Target, a DUF1508 domain-containing protein from an unclassified Apibacter: MKHSANKKKFYFEIHTDEAELTDLNYRFYFDLIDEKGKILLKSWQFTNKTNCRNGIKTVIRNSKNEDRFEVEKIYDQKWMVRMKTVNSKTIAIIPKEFDTEEEAKNFIEDLKSLTLETPVVDNTKIKN

Starting nanobody: QVQLVESGGGLVQPGGSLRLSCAASGSDFSLSNHGWYRQAPGKQRELVAHINFVDIIHYADSVKGRFTISRDNAKNTVYLQMNSLKPEDTAVYYCNERTFNWAGDGRPGGGSENSWGQGTQVTVSS

Here is the predicted structure of the unmutated complex.
Amino acid sequence: MKHSANKKKFYFEIHTDEAELTDLNYRFYFDLIDEKGKILLKSWQFTNKTNCRNGIKTVIRNSKNEDRFEVEKIYDQKWMVRMKTVNSKTIAIIPKEFDTEEEAKNFIEDLKSLTLETPVVDNTKIKN
Amino acid sequence: QVQLVESGGGLVQPGGSLRLSCAASGSDFSLSNHGWYRQAPGKQRELVAHINFVDIIHYADSVKGRFTISRDNAKNTVYLQMNSLKPEDTAVYYCNERTFNWAGDGRPGGGSENSWGQGTQVTVSS
Repeated sequence: MKHSANKKKFYFEIHTDEAELTDLNYRFYFDLIDEKGKILLKSWQFTNKTNCRNGIKTVIRNSKNEDRFEVEKIYDQKWMVRMKTVNSKTIAIIPKEFDTEEEAKNFIEDLKSLTLETPVVDNTKIKN
Repeated sequence: QVQLVESGGGLVQPGGSLRLSCAASGSDFSLSNHGWYRQAPGKQRELVAHINFVDIIHYADSVKGRFTISRDNAKNTVYLQMNSLKPEDTAVYYCNERTFNWAGDGRPGGGSENSWGQGTQVTVSS
């Protein structure tokens, strides 16, 4: 059962990408997912699950600060959004391509509803 | 450093087909966006097809239904299948990669970066 923290029913889902395994450890990442199952945000990759869970906290913290988002024009009046650190390293990308800059900014505003109570589902155990 | 090498261009008759390839190195290919652009003599470079790192695809109206973009993460290669070619498709085709300087990749700096290949000529002539 997905827990709704308020009026926004988002949840994080932790995944592993075994297709990218080499001689190294599994690669972990997380998605932010809406109540319809649509991926709203995809994270960078982690070498272990603990760091992935800490990455979720980082995304939640940065979601409160509009300065941590880059709204970029890409093509044909399409806009993308990425979340960044203070050093502009990318920590997440919004997969949706927006028709206007204003639509992108409105989406960023919706992400401010994330809190530490936002549910987290560990999807990696299903594969074992 | 990202390097992109296009191949597969050539001379073809109207109605023919070509498959372009772009081999990438020096990047996190599966975490990047890719595109094909073209530039005809005397014209500005234009987007042909774009695929983002979660496989959302966009085509220019002039090529919809005729061209297909795809990629193979295992080979670090993006493709453009061009069918039903027309003389107006004659151009130099360029591969583009946008990298995002992801956290934890060990590289300094931030922002996103665009990289371009040197291009491959496609000529459609009767």

The site comprised the target's strand from Ser88 to Ile93, other strand residues including Lys42, Glu72, Ile74, Tyr75, Met80 and Arg82, and loop residues including Trp44, Gln45 and Pro95. The nanobody's CDR3 ran along Ser88 to Thr90, while CDR2 lay against Lys42, Tyr75, Ile93 and Pro95. Residues are numbered sequentially along each chain, without an antibody numbering scheme.

All structures, and every gain, loss or tie described here, were computed rather than measured. Each mutant was built from and compared with the reference, the best design up to that point.

## Mutant 1: position 101

Asn101Glu, in CDR3, was predicted to bind far worse than the starting nanobody. Asn101 had formed a main-chain hydrogen bond with the target's Thr90, but the mutant could not be placed reliably on the target. Glutamate can make the same backbone bond, so the old contact did not explain the loss.

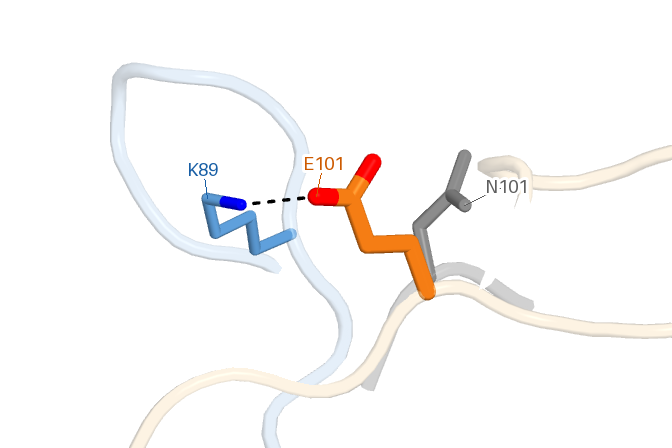
Asn101Glu near Lys89, with the old side chain in gray, the new one in orange and the target in blue. Only one of the repeated predictions is pictured each time, with dashes for its possible hydrogen bonds; only those that persist from model to model count as bonds in the text.

## Mutant 2: position 103

Predicted affinity was much lower with Ala103Lys in CDR3. Alanine had rested against the target's Trp44 and bonded through its backbone to Thr90. Lysine kept the bond but lost the Trp44 contact, although the nanobody's Trp102 gained one with Ser43. A long, charged side chain probably fitted poorly where a methyl group had sufficed.

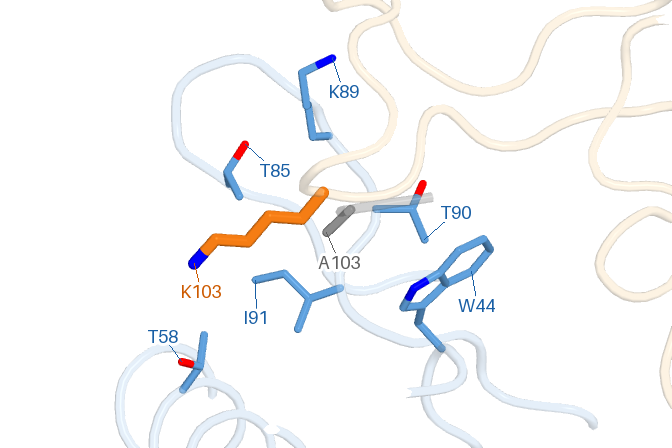
Ala103Lys with target residues including Trp44, Lys89, Thr90 and Ile91.

## Mutant 3: positions 33 and 98

Asn33Leu in CDR1, combined with Arg98His in CDR3, scored above the reference. Asn33 had only grazed the target's Met80, whereas leucine packed against both Ile74 and Met80, a plausible match of nonpolar surfaces. His98 replaced arginine's salt bridge to the target's Glu72 with a hydrogen bond. Neither mutation was tested alone, and both were carried into the new reference.

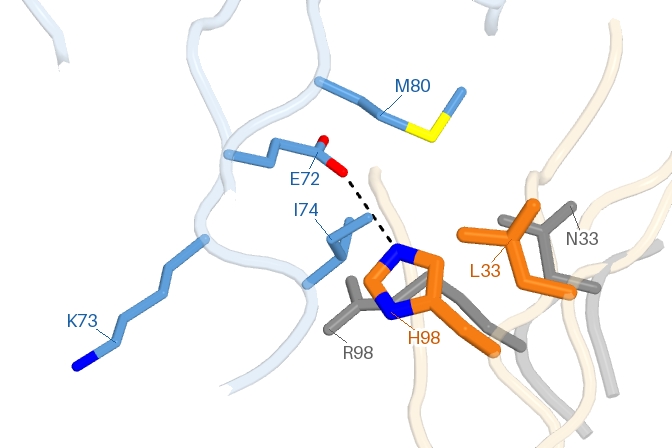
Arg98His and Asn33Leu beside Glu72, Ile74 and Met80.

## Mutant 4: positions 50, 103 and 111

Together, His50Leu in CDR2 and Ala103Glu and Gly111Tyr in CDR3 were predicted to destabilize the complex severely. His50 had lain against the target's Tyr75, while Ala103 and Gly111 had bonded to the backbone of Thr90 and Ser88, respectively. No dependable binding geometry emerged. Glutamate may have shared lysine's difficulty at position 103, but the three effects could not be separated.

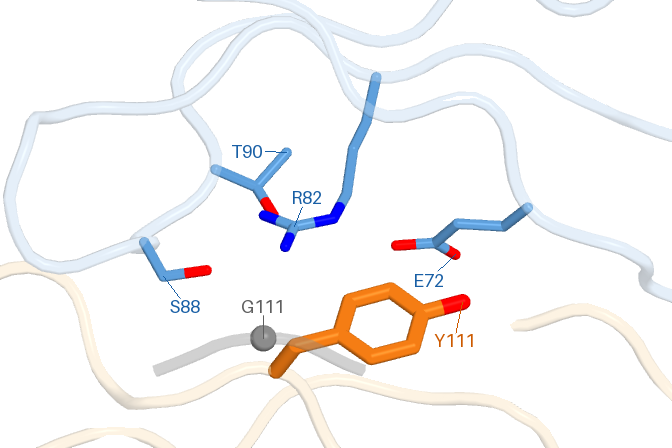
Gly111Tyr laid onto the reference pose, near Glu72, Arg82, Ser88 and Thr90.

## Mutant 5: positions 31, 52 and 110

The combination of Leu31Met in CDR1, Asn52Met in CDR2 and Gly110Ser in CDR3 scored far below the reference. Met31 gave up leucine's packing on the target's Trp44. Met52 exchanged hydrogen bonds to Glu97 and the Pro95 backbone for contact with Met80 and Ile93, and Ser110 lost glycine's faint contacts. The nanobody's Asp105 and Arg107 also released Lys89, suggesting a disturbance that the new packing could not offset.

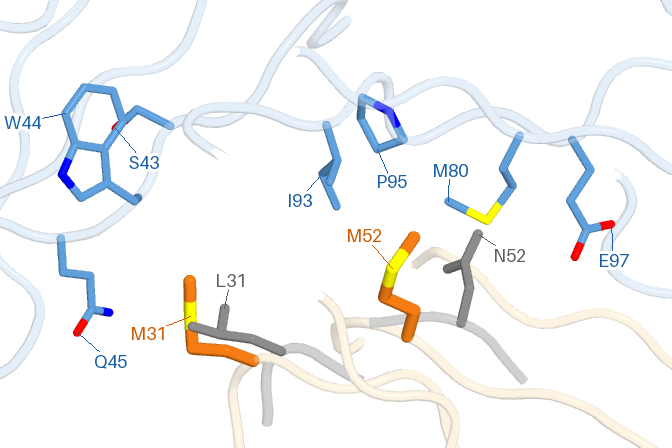
Asn52Met and Leu31Met with target residues including Trp44, Met80, Ile93, Pro95 and Glu97.

## Mutant 6: position 54

Val54Phe, in CDR2, was predicted to bind worse. Valine had packed on the target's Pro95, and the larger ring reached Lys42 and Ile93 as well. However, the nanobody's Asn52 lost its bond to the Pro95 backbone, and Phe53 lost contact with Lys42. In this setting, the ring apparently gained its contacts at its neighbors' expense.

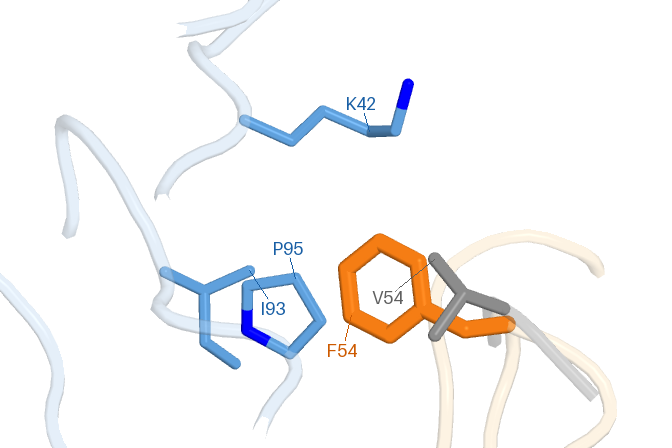
Val54Phe beside Lys42, Ile93 and Pro95.

## Mutant 7: positions 100 and 111

Phe100Trp with Gly111Asn, both in CDR3, left predicted affinity essentially unchanged. Tryptophan preserved packing on the target's Arg82, Thr90 and Ile93 and added a hydrogen bond to Glu72. Asn111 lacked glycine's backbone bond to Ser88, and the salt bridge between the nanobody's Asp105 and Lys89 disappeared. Gains and losses may have cancelled, and the reference was retained.

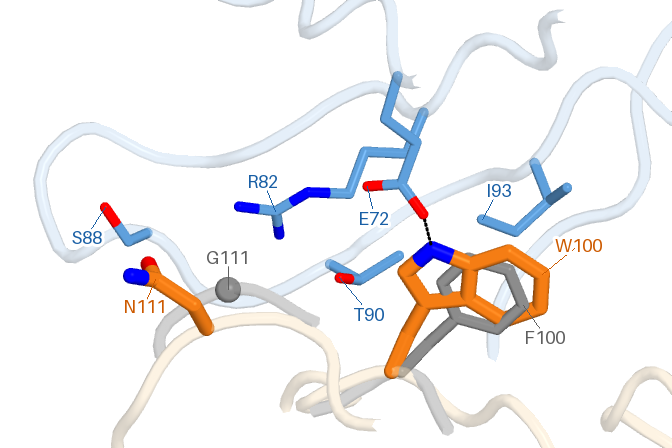
Phe100Trp and Gly111Asn with Glu72, Arg82, Ser88, Thr90 and Ile93.

## Mutant 8: position 109

With Gly109Phe in CDR3, predicted affinity was lower. Both residues merely brushed the target's Lys89, so the contacts offered little explanation. The ring may have been left exposed, or the loop may have needed glycine's conformational freedom.

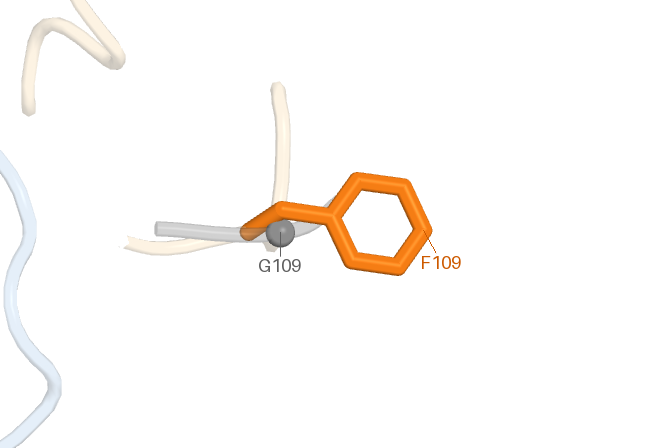
Gly109Phe, with no target residue close enough to be drawn.

## Mutant 9: positions 31, 58 and 105

Leu31Thr in CDR1, His58Arg in CDR2 and Asp105Gly in CDR3 together scored below the reference. Arg58 kept histidine's contact with the target's Tyr75 and also reached Lys78, bringing like charges together. Thr31 no longer packed on Trp44, and Gly105 offered Lys89 a backbone hydrogen bond in place of a salt bridge. Any of these changes could have contributed.

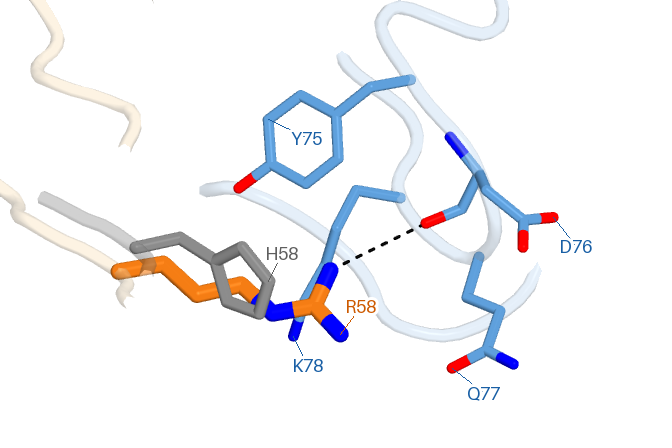
His58Arg beside Tyr75, Asp76, Gln77 and Lys78.

## Mutant 10: position 31

Leu31Arg, in CDR1, was predicted to bind better. Leucine had packed on the target's Trp44, whereas arginine lay against Gln45, and the nanobody's Ala103 regained contact with Trp44. A long side chain with a polar tip may have suited this partly polar loop while leaving Trp44 to CDR3. This mutant became the reference.

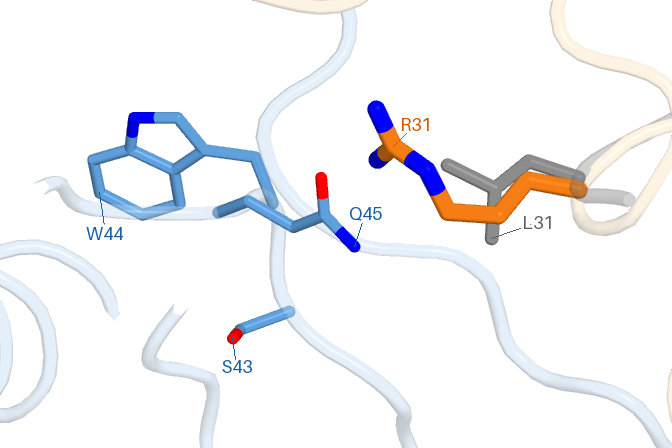
Leu31Arg beside Ser43, Trp44 and Gln45.

## Mutant 11: positions 53 and 112

Phe53Met in CDR2, paired with Ser112Val in CDR3, scored about level with the reference and was not adopted. Methionine covered the target's Lys42 and Ile93 as phenylalanine had, suggesting that either nonpolar side chain could serve. Valine, lacking a hydroxyl, lost the hydrogen bond to Glu72. New bonds from the nanobody's Asn101 to the backbone of Ser88 and Thr90 may have compensated for this and for lost bonds to Lys89.

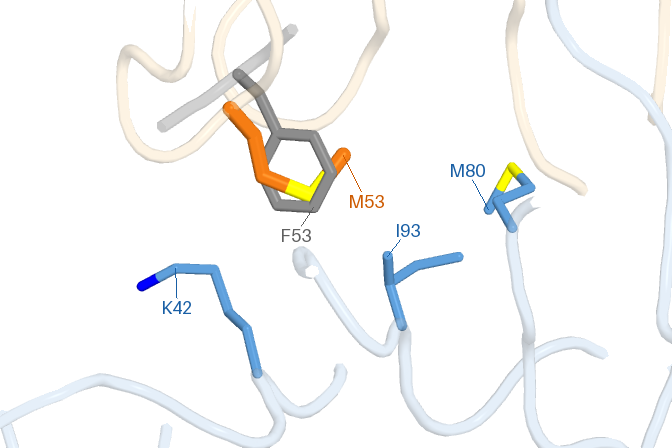
Phe53Met beside Lys42, Met80 and Ile93.

## Mutant 12: position 111

Gly111Ser, in CDR3, had no appreciable effect on predicted affinity. The backbone bond to the target's Ser88 gave way to a glancing contact with Arg82, while the nanobody's Phe100 gained a backbone bond to Thr90. As with mutant 7, the Ser88 bond appeared dispensable. The reference kept its glycine.

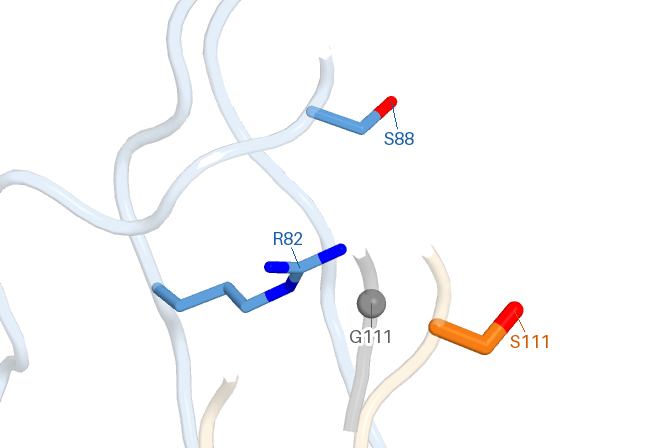
Gly111Ser beside Arg82 and Ser88.

## Mutant 13: position 31

Arg31Ala, in CDR1, was predicted to destabilize the complex greatly. Alanine lost arginine's contact with the target's Gln45 and only skimmed Trp44 and Ile93. The nanobody's Leu33 also left Ile74 and Met80, and Asn52 lost its bond to Glu97. The long side chain at position 31 therefore seemed to help seat the surrounding loops.

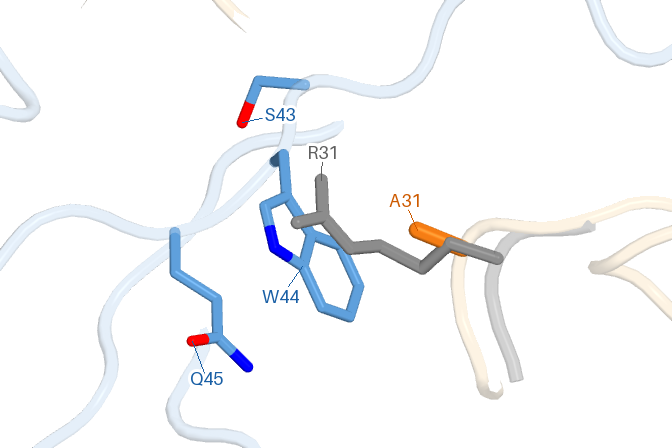
Arg31Ala beside Ser43, Trp44 and Gln45.

## Mutant 14: positions 52, 54 and 107

Predicted affinity was higher when Asn52Thr and Val54Phe in CDR2 were combined with Arg107Thr in CDR3. Thr52 gave up asparagine's hydrogen bonds, but Phe54 extended valine's contact with the target's Pro95 to Met80, Ile93 and Lys96. Thr107 hydrogen-bonded to Lys89, as the arginine backbone had, without placing a positive charge beside it.

Val54Phe alone had scored below an earlier reference, so its effect may have depended on context. Threonine at position 52 possibly let the ring settle differently, although no mutant isolated that pairing. All three mutations entered the reference.

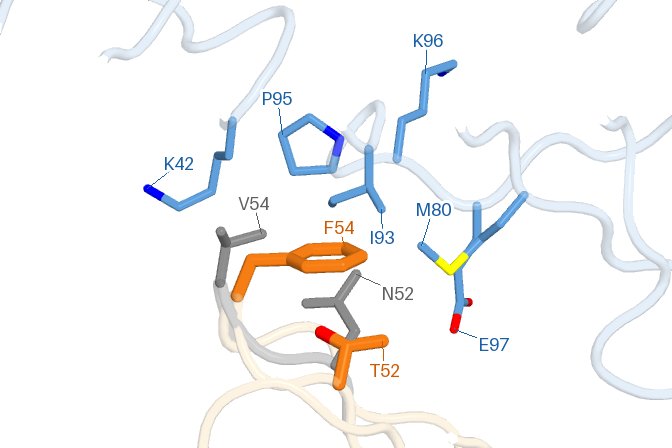
Val54Phe and Asn52Thr with Lys42, Met80, Ile93, Pro95, Lys96 and Glu97.

## Mutant 15: positions 31, 110 and 111

Arg31Thr in CDR1, with Gly110Pro and Gly111Ser in CDR3, was predicted to bind far worse. Thr31 packed on the target's Trp44 instead of Gln45. Proline, which has no backbone NH, lost glycine's main-chain bond to Asn87, while Ser111 strengthened faint contacts into a hydrogen bond to Arg82 and packing on Ser88. Because Gly111Ser alone had been neutral, the other two mutations were the likelier causes.

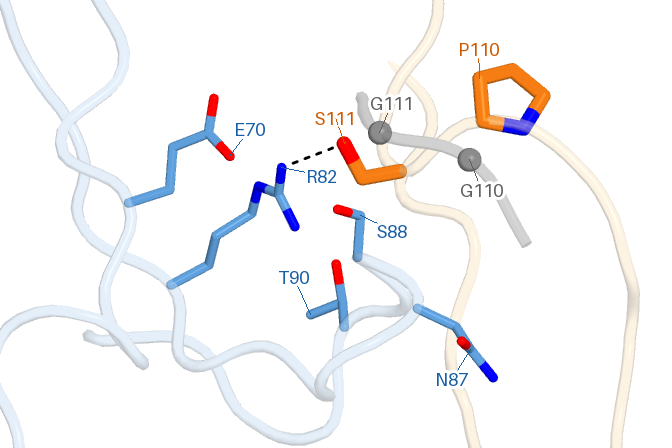
Gly111Ser and Gly110Pro with target residues including Arg82, Asn87 and Ser88.

## Mutant 16: positions 33, 53 and 110

Leu33Ala in CDR1, Phe53Arg in CDR2 and Gly110Ser in CDR3 jointly scored far below the reference. Leu33 had packed on the target's Ile74 and Met80, Phe53 had covered Lys42 and Ile93, and Gly110 had bonded to the Asn87 backbone. The mutant's position on the target was too uncertain to assign contacts. Lost nonpolar surface and a positive charge near Lys42 were both plausible causes.

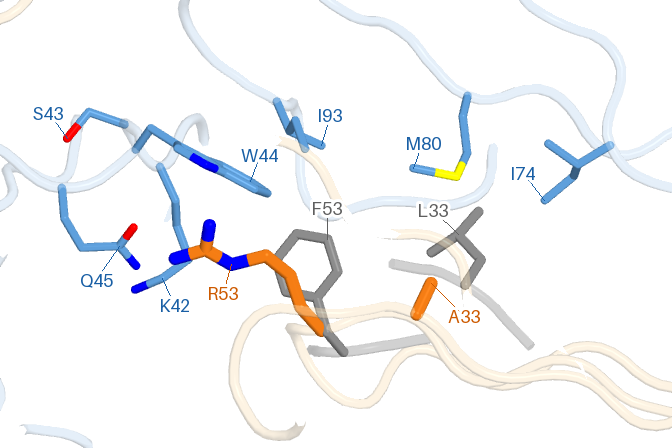
Phe53Arg and Leu33Ala with target residues including Lys42, Ile74, Met80 and Ile93.

## The resulting design

Mutant 14 was the best design overall, with a confidently modelled interface and a predicted affinity far higher than that of the starting nanobody. It carried Leu31Arg, Asn33Leu, Asn52Thr, Val54Phe, Arg98His and Arg107Thr.

Final sequence: QVQLVESGGGLVQPGGSLRLSCAASGSDFSRSLHGWYRQAPGKQRELVAHITFFDIIHYADSVKGRFTISRDNAKNTVYLQMNSLKPEDTAVYYCNEHTFNWAGDGTPGGGSENSWGQGTQVTVSS

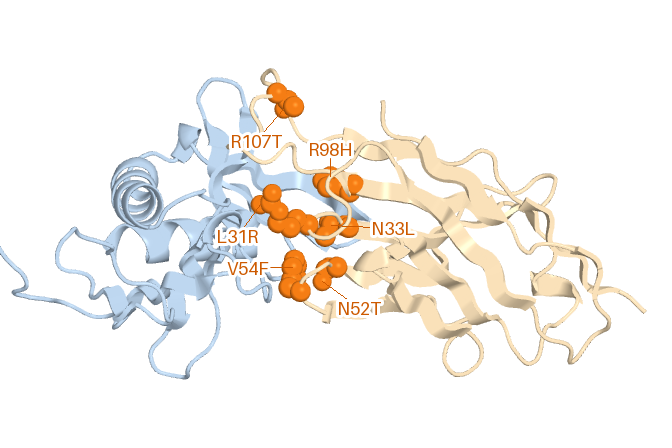
The final complex, with the target in pale blue, the nanobody in pale orange and side chains that differ from the start as orange spheres.

## What the target required

The predictions favored a CDR3 that followed the target's strand, with nanobody residues 100 to 103 making backbone bonds to Lys89 and Thr90. An aromatic residue at 100 covered Thr90 and Ile93, while Trp102 and the small Ala103 met Trp44. Around this core, they favored nonpolar side chains at 33, 53 and 54 against Ile74, Met80, Ile93 and Pro95, with Phe54 favored only in the design that also carried Thr52 and Thr107.

At the edges, the preferred arrangement placed Arg31 against the target's Gln45, His98 and Ser112 at Glu72, and Asp105 and Thr107 at Lys89. The nanobody's Leu47, His50 and His58 packed on Tyr75.

Single mutations argued against alanine at 31, glutamate at 101, lysine at 103 and phenylalanine at 109. Combined mutations suggested, less firmly, avoiding the replacement of Gly110 and the addition of positive charge near the target's lysines. Additional contacts were not enough in themselves, since several mutants that gained them lost others nearby and were predicted to bind worse.